Client: How does a small protein grip a site where exposed backbone and greasy side chains lie among charged ones? The target is a serine hydrolase from Nonomuraea fuscirosea, and the binder is a 64-residue minibinder.

Target: MVKDLATGRVYRYHASERMITASTAKVQILMALLLRTPWKKVPAEVKRDAERMIRYSDNHAADRLWTRIGGAEGFNRAGRRLGLKHTVGVPGQCVDLYCWGITRTSVDDQVRLMTALVSGKSPLRAGDRAHVRRLMGAVVDGQNWGVSAAACDGERVALKNGWLKRVSTKRWATISVGLIRDGDGRDYALAVLTEGSSEVEAGIATVEGVVERIMRDFRDCRA

Starting binder: SRNLTSEELEELVKLGREKTEKYLEKNPEARKKPIIIVFVEFLEGNYLFVPNVYTGKPEIFQIH

Computed backbone of the complex, before any changes:
């Protein structure tokens, strides 16, 4: 899914299907934290966990923040406040803390989530929205693939990727969600969720090919 | 990342069962819950056991 956030022009394909998010759930975990506690009032140790969770995809930091927001209940409450319709945290009793990685969502909801990082109608404070985008623009090398493949030179990218493998099928889910801001300050929200790749690298190539192809229909890299 | 052998998969399933039972011994009320989700570290990999109530078999994910 690609949406021009200035005009509302959109490309959608299977956009309401529920799919597993892997590490892309970490953006909603951070937004759930900031709905309760402004970034300025977040303790320094929790700020370090938020940075590790987004920039490095640190799973232990995500587990601590998941607990801090109240687990699946807090995650789902934040989703309702953010206008999400297809995103549900892990059902039932979670024994350990990695349970956010099997969150179900849709590309519609991931674009709604990205829209809430830009729109003045967001329940998040403007400074907190900007801070989340800043962290998503600072994802480490080797994890900054996906949505970034559609960016022109000089465009700004904020992204979060996820990947996981089903042991029974030996197939990968490969996922990229983010924002591209062009030289005119126009924002595009992008979400691609894929399953069924035999290798993670093939899944990444599919995500990148899809976003590159769709974004050519929205604008050219002639600036 | 490589695929697990049949022997490695059997050991992973055993570890998941053992961790679930250890949790239930410490938390007997959880036996009343329909779904219990367990994390296991195995052979430098991270695995999540998700019950599938329709098949009676856990779905296993390798997470990163």
């Amino acid at each position: 899914m690609v949406k021009d956030l200035a005009t509302g022009r959109v490309y959608r394909y299977h956009a309401s299907e529920r799919m597993i998010t892997a590490s892309t759930a970490k953006v909603q975990i951070l937004m759930a934290l900031l709905l309760r506690t402004p970034w300025k009032k977040v303790p320094a140790e929790v700020k370090r966990d938020a940075e590790r969770m987004i920039r490095y995809s640190d799973n232990h930091a995500a587990d601590r923040l998941w607990t801090r927001i109240g687990g699946a209940e807090g995650f789902n409450r934040a989703g309702r406040r953010l206008g999400l319709k297809h995103t549900v945290g892990v059902p039932g009793q979670c024994v350990d803390l990695y349970c956010w990685g099997i969150t179900r969502t849709s590309v519609d909801d991931q674009v709604r989530l990205m829209t809430a990082l830009v729109s003045g109608k967001s329940p998040l404070r403007a400074g907190d929205r900007a801070h989340v985008r800043r962290l998503m623009g600072a994802v480490v090398d080797g994890q900054n693939w996906g949505v970034s493949a559609a960016a022109c030179d000089g465009e700004r990218v904020a992204l979060k990727n996820g990947w996981l493998k089903r042991v029974s099928t030996k197939r990968w889910a490969t996922i990229s969600v983010g924002l591209i801001r062009d030289g005119d300050g126009r924002d595009y929200a992008l979400a691609v969720l894929t399953e069924g790749s035999s290798e993670v690298e093939a899944g990444i190539a599919t995500v990148e090919g899809v976003v590159e192809r769709i974004m050519r229909d929205f604008r050219d890299c002639r600036a | 990342s490589r695929n697990l052998t049949s022997e490695e998969l059997e050991e992973l399933v055993k570890l998941g069962r053992e961790k679930t039972e250890k949790y239930l011994e410490k938390n007997p009320e959880a036996r009343k819950k329909p779904i219990i989700i367990v994390f296991v570290e195995f052979l430098e990999g991270n695995y999540l056991f998700v019950p599938n109530v329709y098949t009676g078999k856990p779905e296993i994910f390798q997470i990163h």

Consultant: It has to satisfy hydrogen bonds while covering nonpolar surface. Here the binder's first strand pairs with a target loop at Gln93 and Val95, and its third strand with target Lys165 and Val167. All structures and substitution effects are inferred from computational predictions, not measured.

Client: What does phenylalanine 39 to asparagine do in the binder's first strand?

Consultant: It is predicted to be tolerated, without gain. The ring rests against target Asp96 and Tyr98, and the smaller amide still reaches Tyr98, which may suffice here. The starting design remains the current lead.

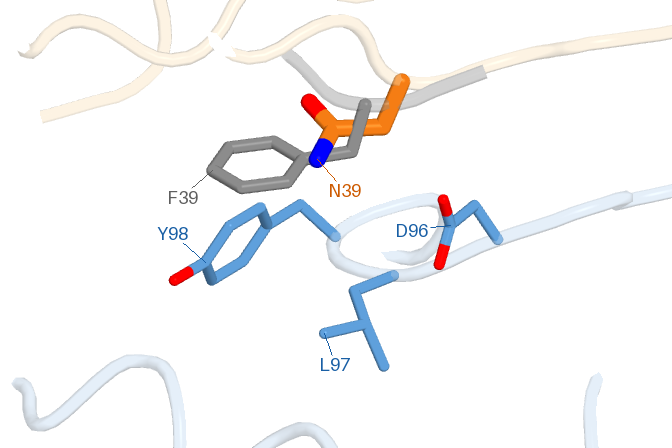
Phenylalanine 39 to asparagine, with the old side chain gray, the new one orange, and target Asp96, Leu97 and Tyr98 blue. Here and below, any dashes link polar atoms that lie close in one sampled model; a bond that most other predictions lack is treated as absent in the text.

Client: And isoleucine 60 to glycine, in the third strand?

Consultant: Predicted binding is far weaker. Binder Ile60 meets target Val167 through both backbone hydrogen bonding and side-chain packing. With glycine, no reliable binding arrangement emerges, plausibly because it removes the packing and loosens the strand.

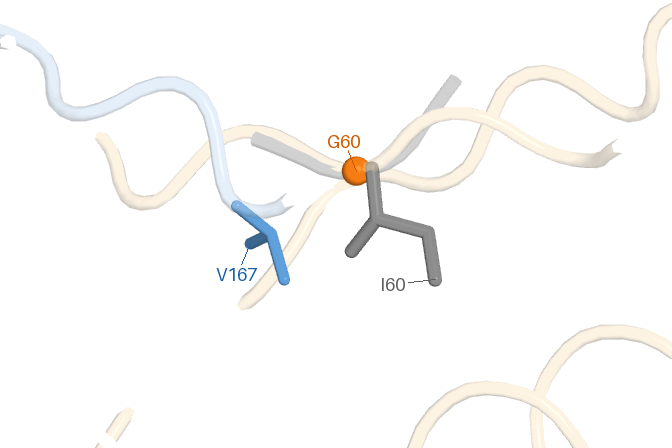
Isoleucine 60 to glycine, beside target Val167.

Client: What about its neighbor, glutamate 59 to tyrosine?

Consultant: That is expected to hurt badly. Binder Glu59 forms a salt bridge with target Arg166, which a neutral ring cannot replace. This loss is the likely cause, though the variant's placement is uncertain.

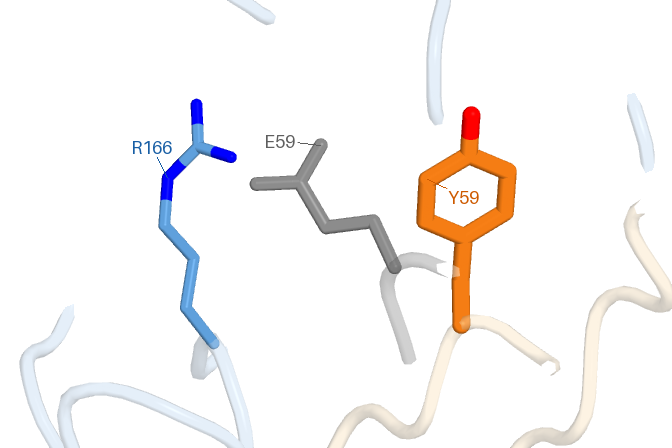
Glutamate 59 to tyrosine, overlaid on the earlier design's pose near target Arg166.

Client: How does histidine 64 to phenylalanine fare, at the binder's end?

Consultant: It is predicted to improve binding. The residue keeps its backbone hydrogen bond to target Asn59 and its contact with Trp163 and Trp172, and now reaches target Leu164, which binder Phe61 relinquishes. A less polar ring probably suits these hydrophobic neighbors. This design becomes the current lead.

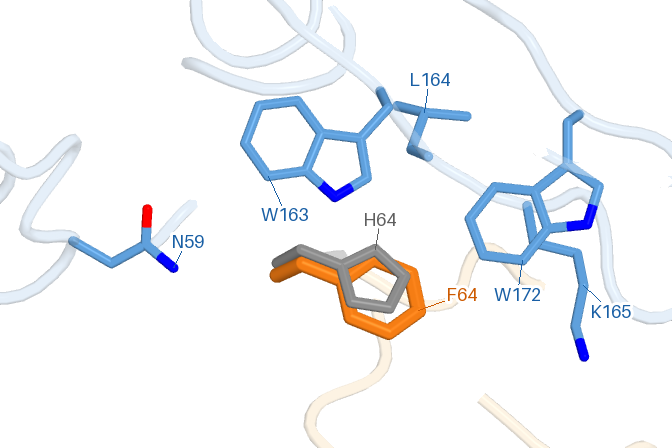
Histidine 64 to phenylalanine, among target Asn59, Trp163, Leu164 and Trp172.

Client: Suppose proline 34 to valine, in a loop, accompanies valine 38 to leucine, in the first strand?

Consultant: Predicted affinity is lower. Position 34 loses a glancing contact with target Pro91, while Leu38 still meets target Val95. Binder Tyr23 also loses its hydrogen bond to target Gln93. Either a looser loop or added bulk could be responsible.

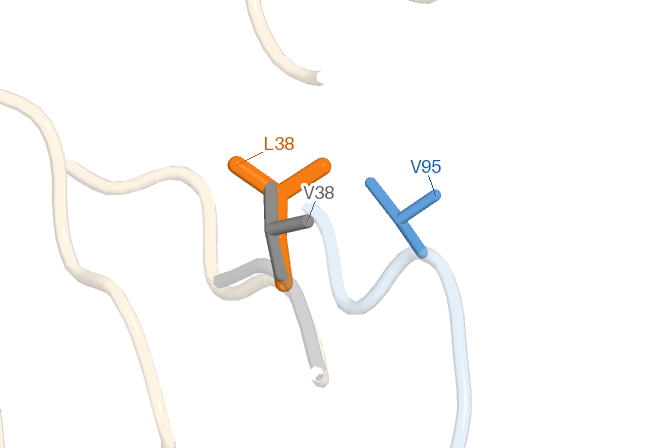
Valine 38 to leucine, against target Val95.

Client: What of phenylalanine 39 to isoleucine with leucine 48 to methionine, the latter in the second strand?

Consultant: Together they are predicted to impair binding. Binder Ile39 still touches target Asp96 and Tyr98, though its backbone hydrogen bond shifts from Val95 to Asp96. Met48 covers target Tyr98 and Ile102 as leucine does. Such similar contacts leave the decline unexplained.

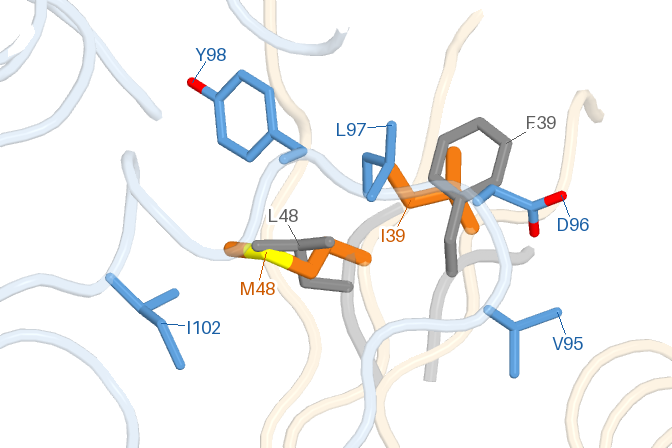
Phenylalanine 39 to isoleucine and leucine 48 to methionine, near target Asp96, Tyr98 and Ile102.

Client: And tyrosine 47 to glutamine, in the second strand?

Consultant: It is predicted to be severely damaging. Binder Tyr47 lies against target Val167, and the variant cannot be placed with confidence. A flexible polar amide is presumably a poor cover for valine.

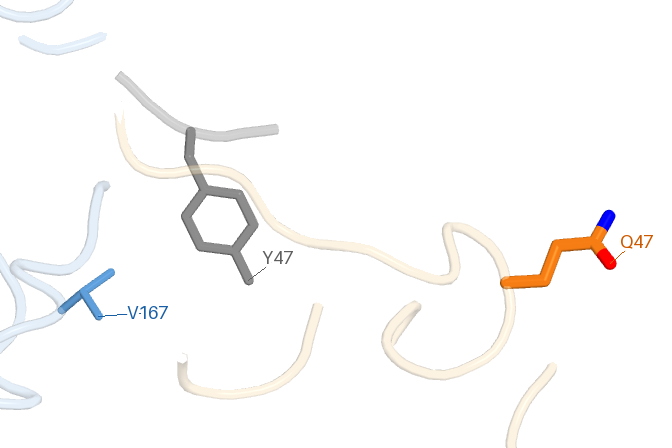
Tyrosine 47 to glutamine, superimposed on the earlier design's pose beside target Val167.

Client: What happens with leucine 9 to phenylalanine, in the first helix, plus phenylalanine 61 to glutamate, in the third strand?

Consultant: Predicted affinity is much lower, and the complex is uncertain. Binder Leu9 only grazes target Val167, whereas Phe61 nestles against target Ile20, Ile102 and Arg166. Burying a charge beside isoleucines seems costly, but the helix substitution may contribute too.

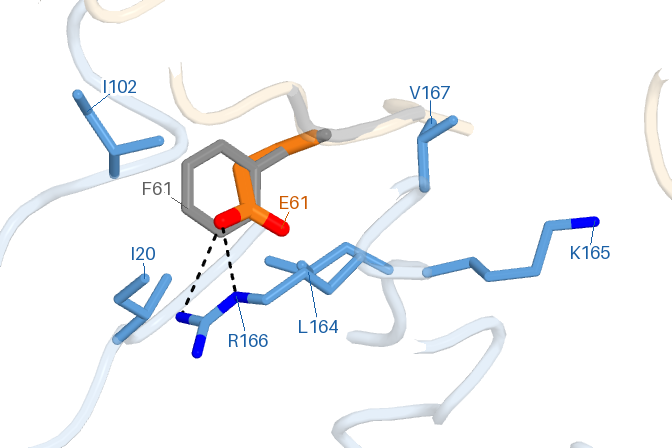
Phenylalanine 61 to glutamate, near target Ile20, Ile102 and Arg166.

Client: How does phenylalanine 39 to asparagine behave with binder Phe64 present?

Consultant: Predicted binding is essentially unchanged. Asparagine gives up backbone pairing with target Val95 and contact with Asp96, but retains Tyr98. The current lead keeps phenylalanine.

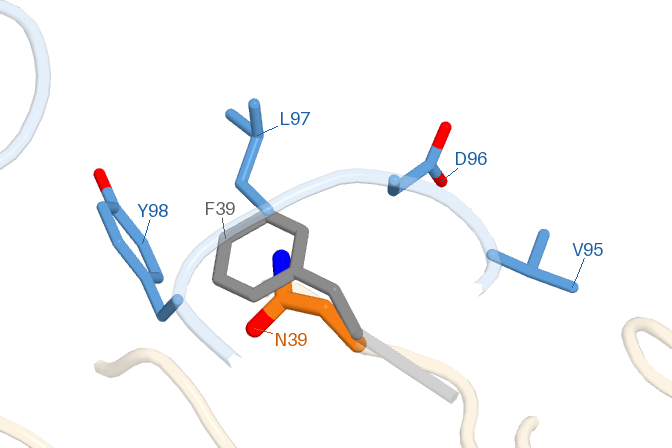
Phenylalanine 39 to asparagine, along target Val95 through Tyr98.

Client: What about glutamate 44 to glycine, in a loop, with asparagine 46 to glutamate, in the second strand?

Consultant: The pair is expected to help, and both enter the current lead. Neither original residue touches the target consistently, nor does Gly44, but Glu46 leans on target Tyr98 and hydrogen-bonds to it. A longer side chain carrying an acceptor could explain the gain, although glycine may also ease the turn.

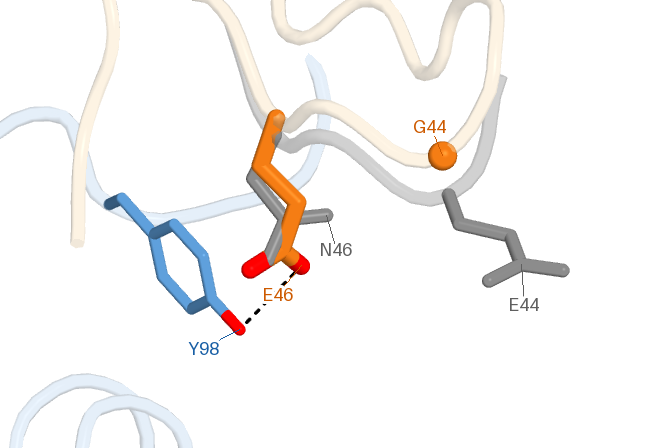
Asparagine 46 to glutamate and glutamate 44 to glycine, with target Tyr98.

Client: And lysine 32 to glutamate, in the second helix, together with phenylalanine 39 to asparagine?

Consultant: This design has weaker predicted binding. Position 32 makes no lasting target contact either way. Binder Phe39 now spans target Asp96, Leu97 and Tyr98 and pairs with Val95, while asparagine keeps only Asp96. That loss may matter, but this design cannot separate it from the charge reversal.

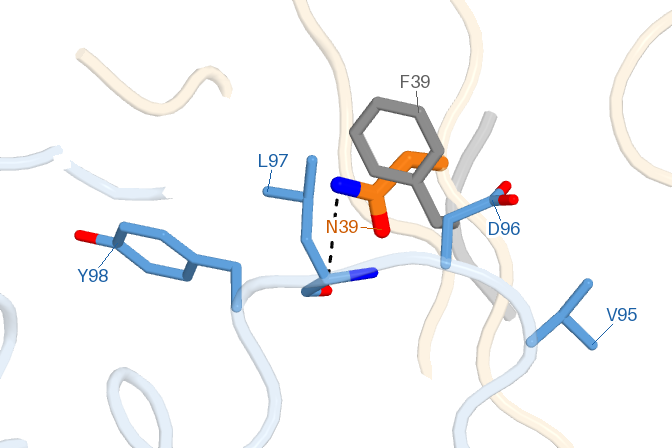
Phenylalanine 39 to asparagine, beside target Asp96, Leu97 and Tyr98.

Client: What if lysine 14 to arginine, in the first helix, joins tyrosine 47 to glutamine?

Consultant: The combination is predicted to impair binding severely. Binder Lys14 has no regular partner on the target, while Tyr47 covers target Val167, and the variant settles into no dependable arrangement. Since arginine preserves the charge and glutamine alone is predicted to be so damaging in an earlier design, the lost ring is the likelier cause.

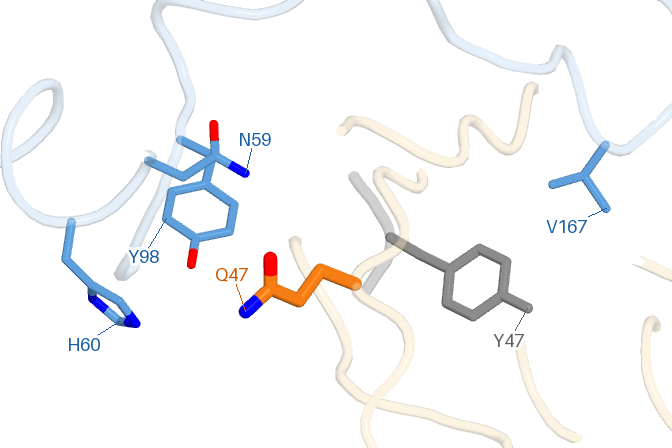
Tyrosine 47 to glutamine, laid over the earlier design's pose with target Asn59, His60, Tyr98 and Val167.

Client: Then phenylalanine 39 to asparagine alone, on the current lead?

Consultant: It is expected to hurt. Again only its contact with target Asp96 survives, and here binder Glu46 also loses its hydrogen bond to target Tyr98. Where asparagine is tolerated, it still touches Tyr98, so the ring's value seems to depend on its surroundings.

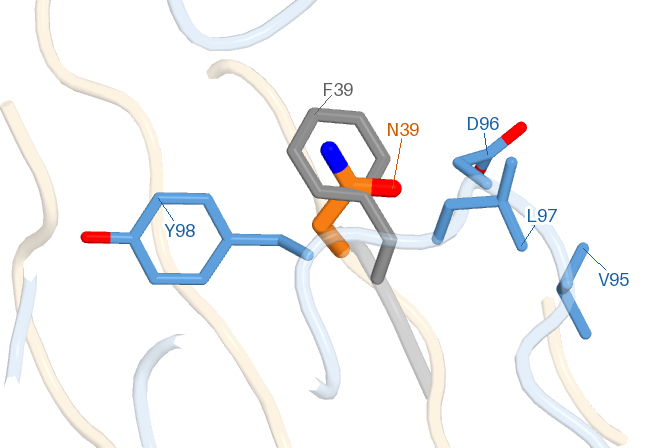
Phenylalanine 39 to asparagine, next to target Val95, Asp96, Leu97 and Tyr98.

Client: How about proline 58 to tyrosine, in the third strand?

Consultant: It is predicted to be advantageous, and this design becomes the current lead. Neither residue engages the target consistently. Elsewhere, binder Ile35 gains contact with target Gly92, and the backbone hydrogen bond of binder Phe39 moves from target Val95 to Asp96. These shifts offer no clear explanation, but tyrosine may suit a strand better than proline, which restricts the backbone and lacks an amide hydrogen.

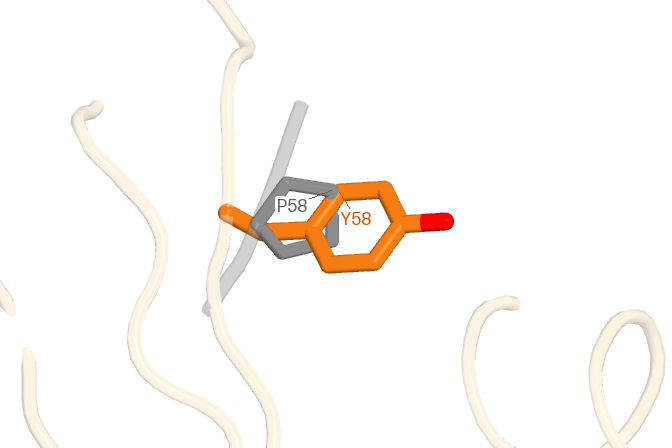
Proline 58 to tyrosine, with no target residue near enough to be drawn.

Client: What does tyrosine 47 to glutamine do with binder Tyr58 in place?

Consultant: Predicted affinity is far lower. This time the binder can be placed, and glutamine merely brushes target Val167, where tyrosine sits snugly. That supports the inference that this spot needs a ring's broad surface, which may also brace the binder's own fold.

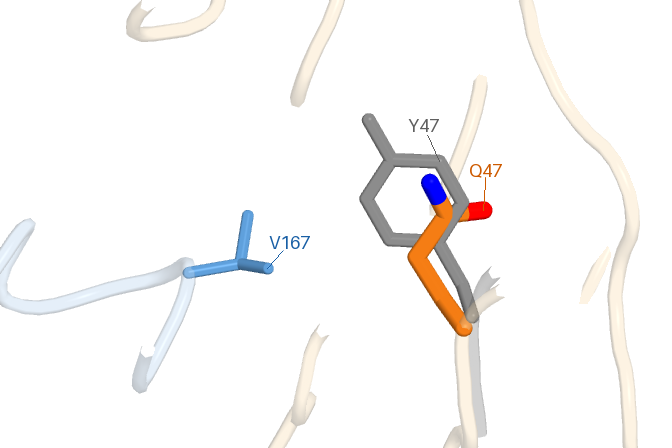
Tyrosine 47 to glutamine, near target Val167.

Client: And valine 38 to tyrosine, in the first strand?

Consultant: Binding is predicted to be weaker. Both side chains meet target Val95, but binder Tyr23 no longer rests against target Gln93. The design with Leu38 also disturbs that pair, so extra bulk here may displace the binder's first helix.

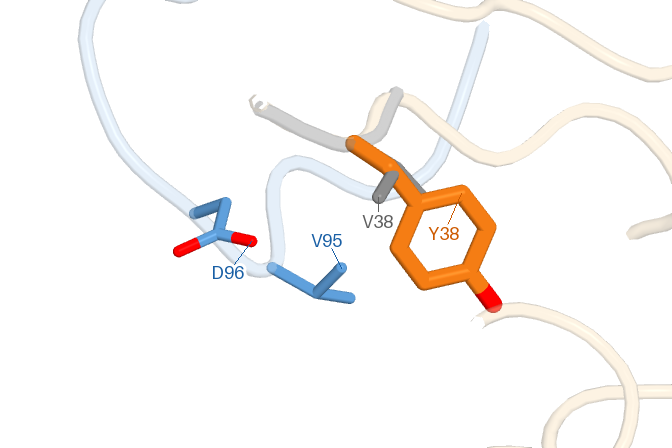
Valine 38 to tyrosine, beside target Val95 and Asp96.

Client: What comes of glutamate 46 to leucine, in the second strand?

Consultant: It is predicted to be damaging. Leucine cannot make glutamate's hydrogen bond to target Tyr98 and only skims the ring, while binder Phe64 loses contact with target Leu164. This suggests that the polar interaction at position 46 is worth keeping.

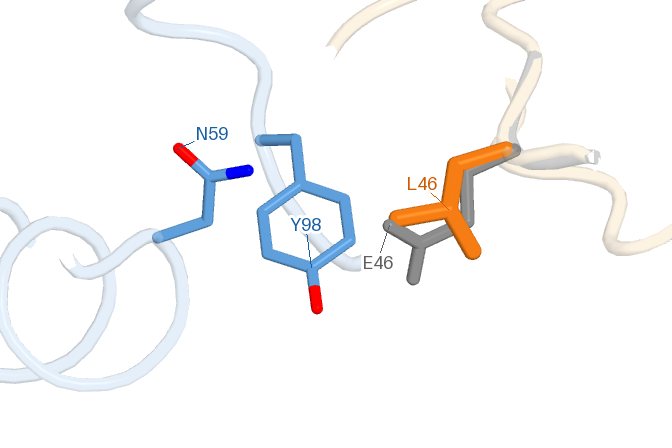
Glutamate 46 to leucine, with target Asn59 and Tyr98.

Client: Which design is best overall?

Consultant: It is the current lead, carrying glutamate 44 to glycine, asparagine 46 to glutamate, proline 58 to tyrosine and histidine 64 to phenylalanine. Its predicted binding is far stronger than that of the starting design, and its interface is modelled with confidence.

Final binder: SRNLTSEELEELVKLGREKTEKYLEKNPEARKKPIIIVFVEFLGGEYLFVPNVYTGKYEIFQIF

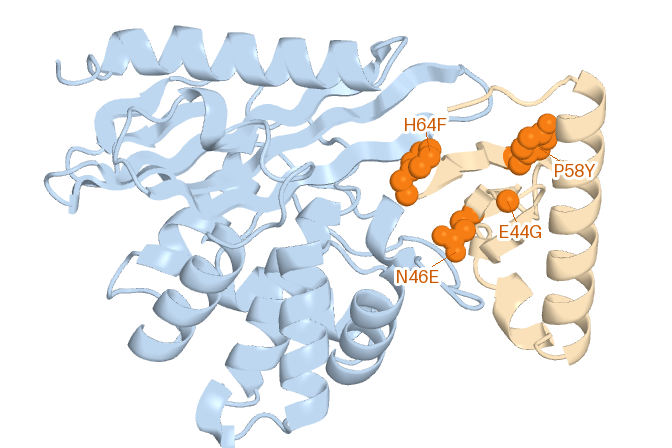
The whole final complex, with the target pale blue, the binder pale orange, and side chains that differ from the start as orange spheres.

Client: So what does this target want from a binder?

Consultant: The predictions favor two stretches of backbone pairing, flanked by nonpolar side chains. Binder Ile35 and Ile37 pair with the target loop at Gln93 and Val95, while binder Ile60 and Gln62 pair with target Val167 and Lys165. Aromatic rings on the binder cover the surface around them: Tyr47 joins Ile60 on target Val167, Phe61 lies against target Ile20 and Ile102, Phe39 meets target Leu97 and Tyr98, and Phe64 sits among target Trp163, Leu164 and Trp172.

They also favor glutamates at binder positions 59 and 46, facing target Arg166 and Tyr98, a compact valine at 38, and tyrosine over proline at 58, even though it has no steady partner on the target. They argue against stripping the side chain from 60, putting a polar amide at 47, trading either glutamate for a largely nonpolar residue, or enlarging 38. A charge at 61 is probably unwise too, and asparagine at 39 is tolerated only in designs where it still reaches target Tyr98.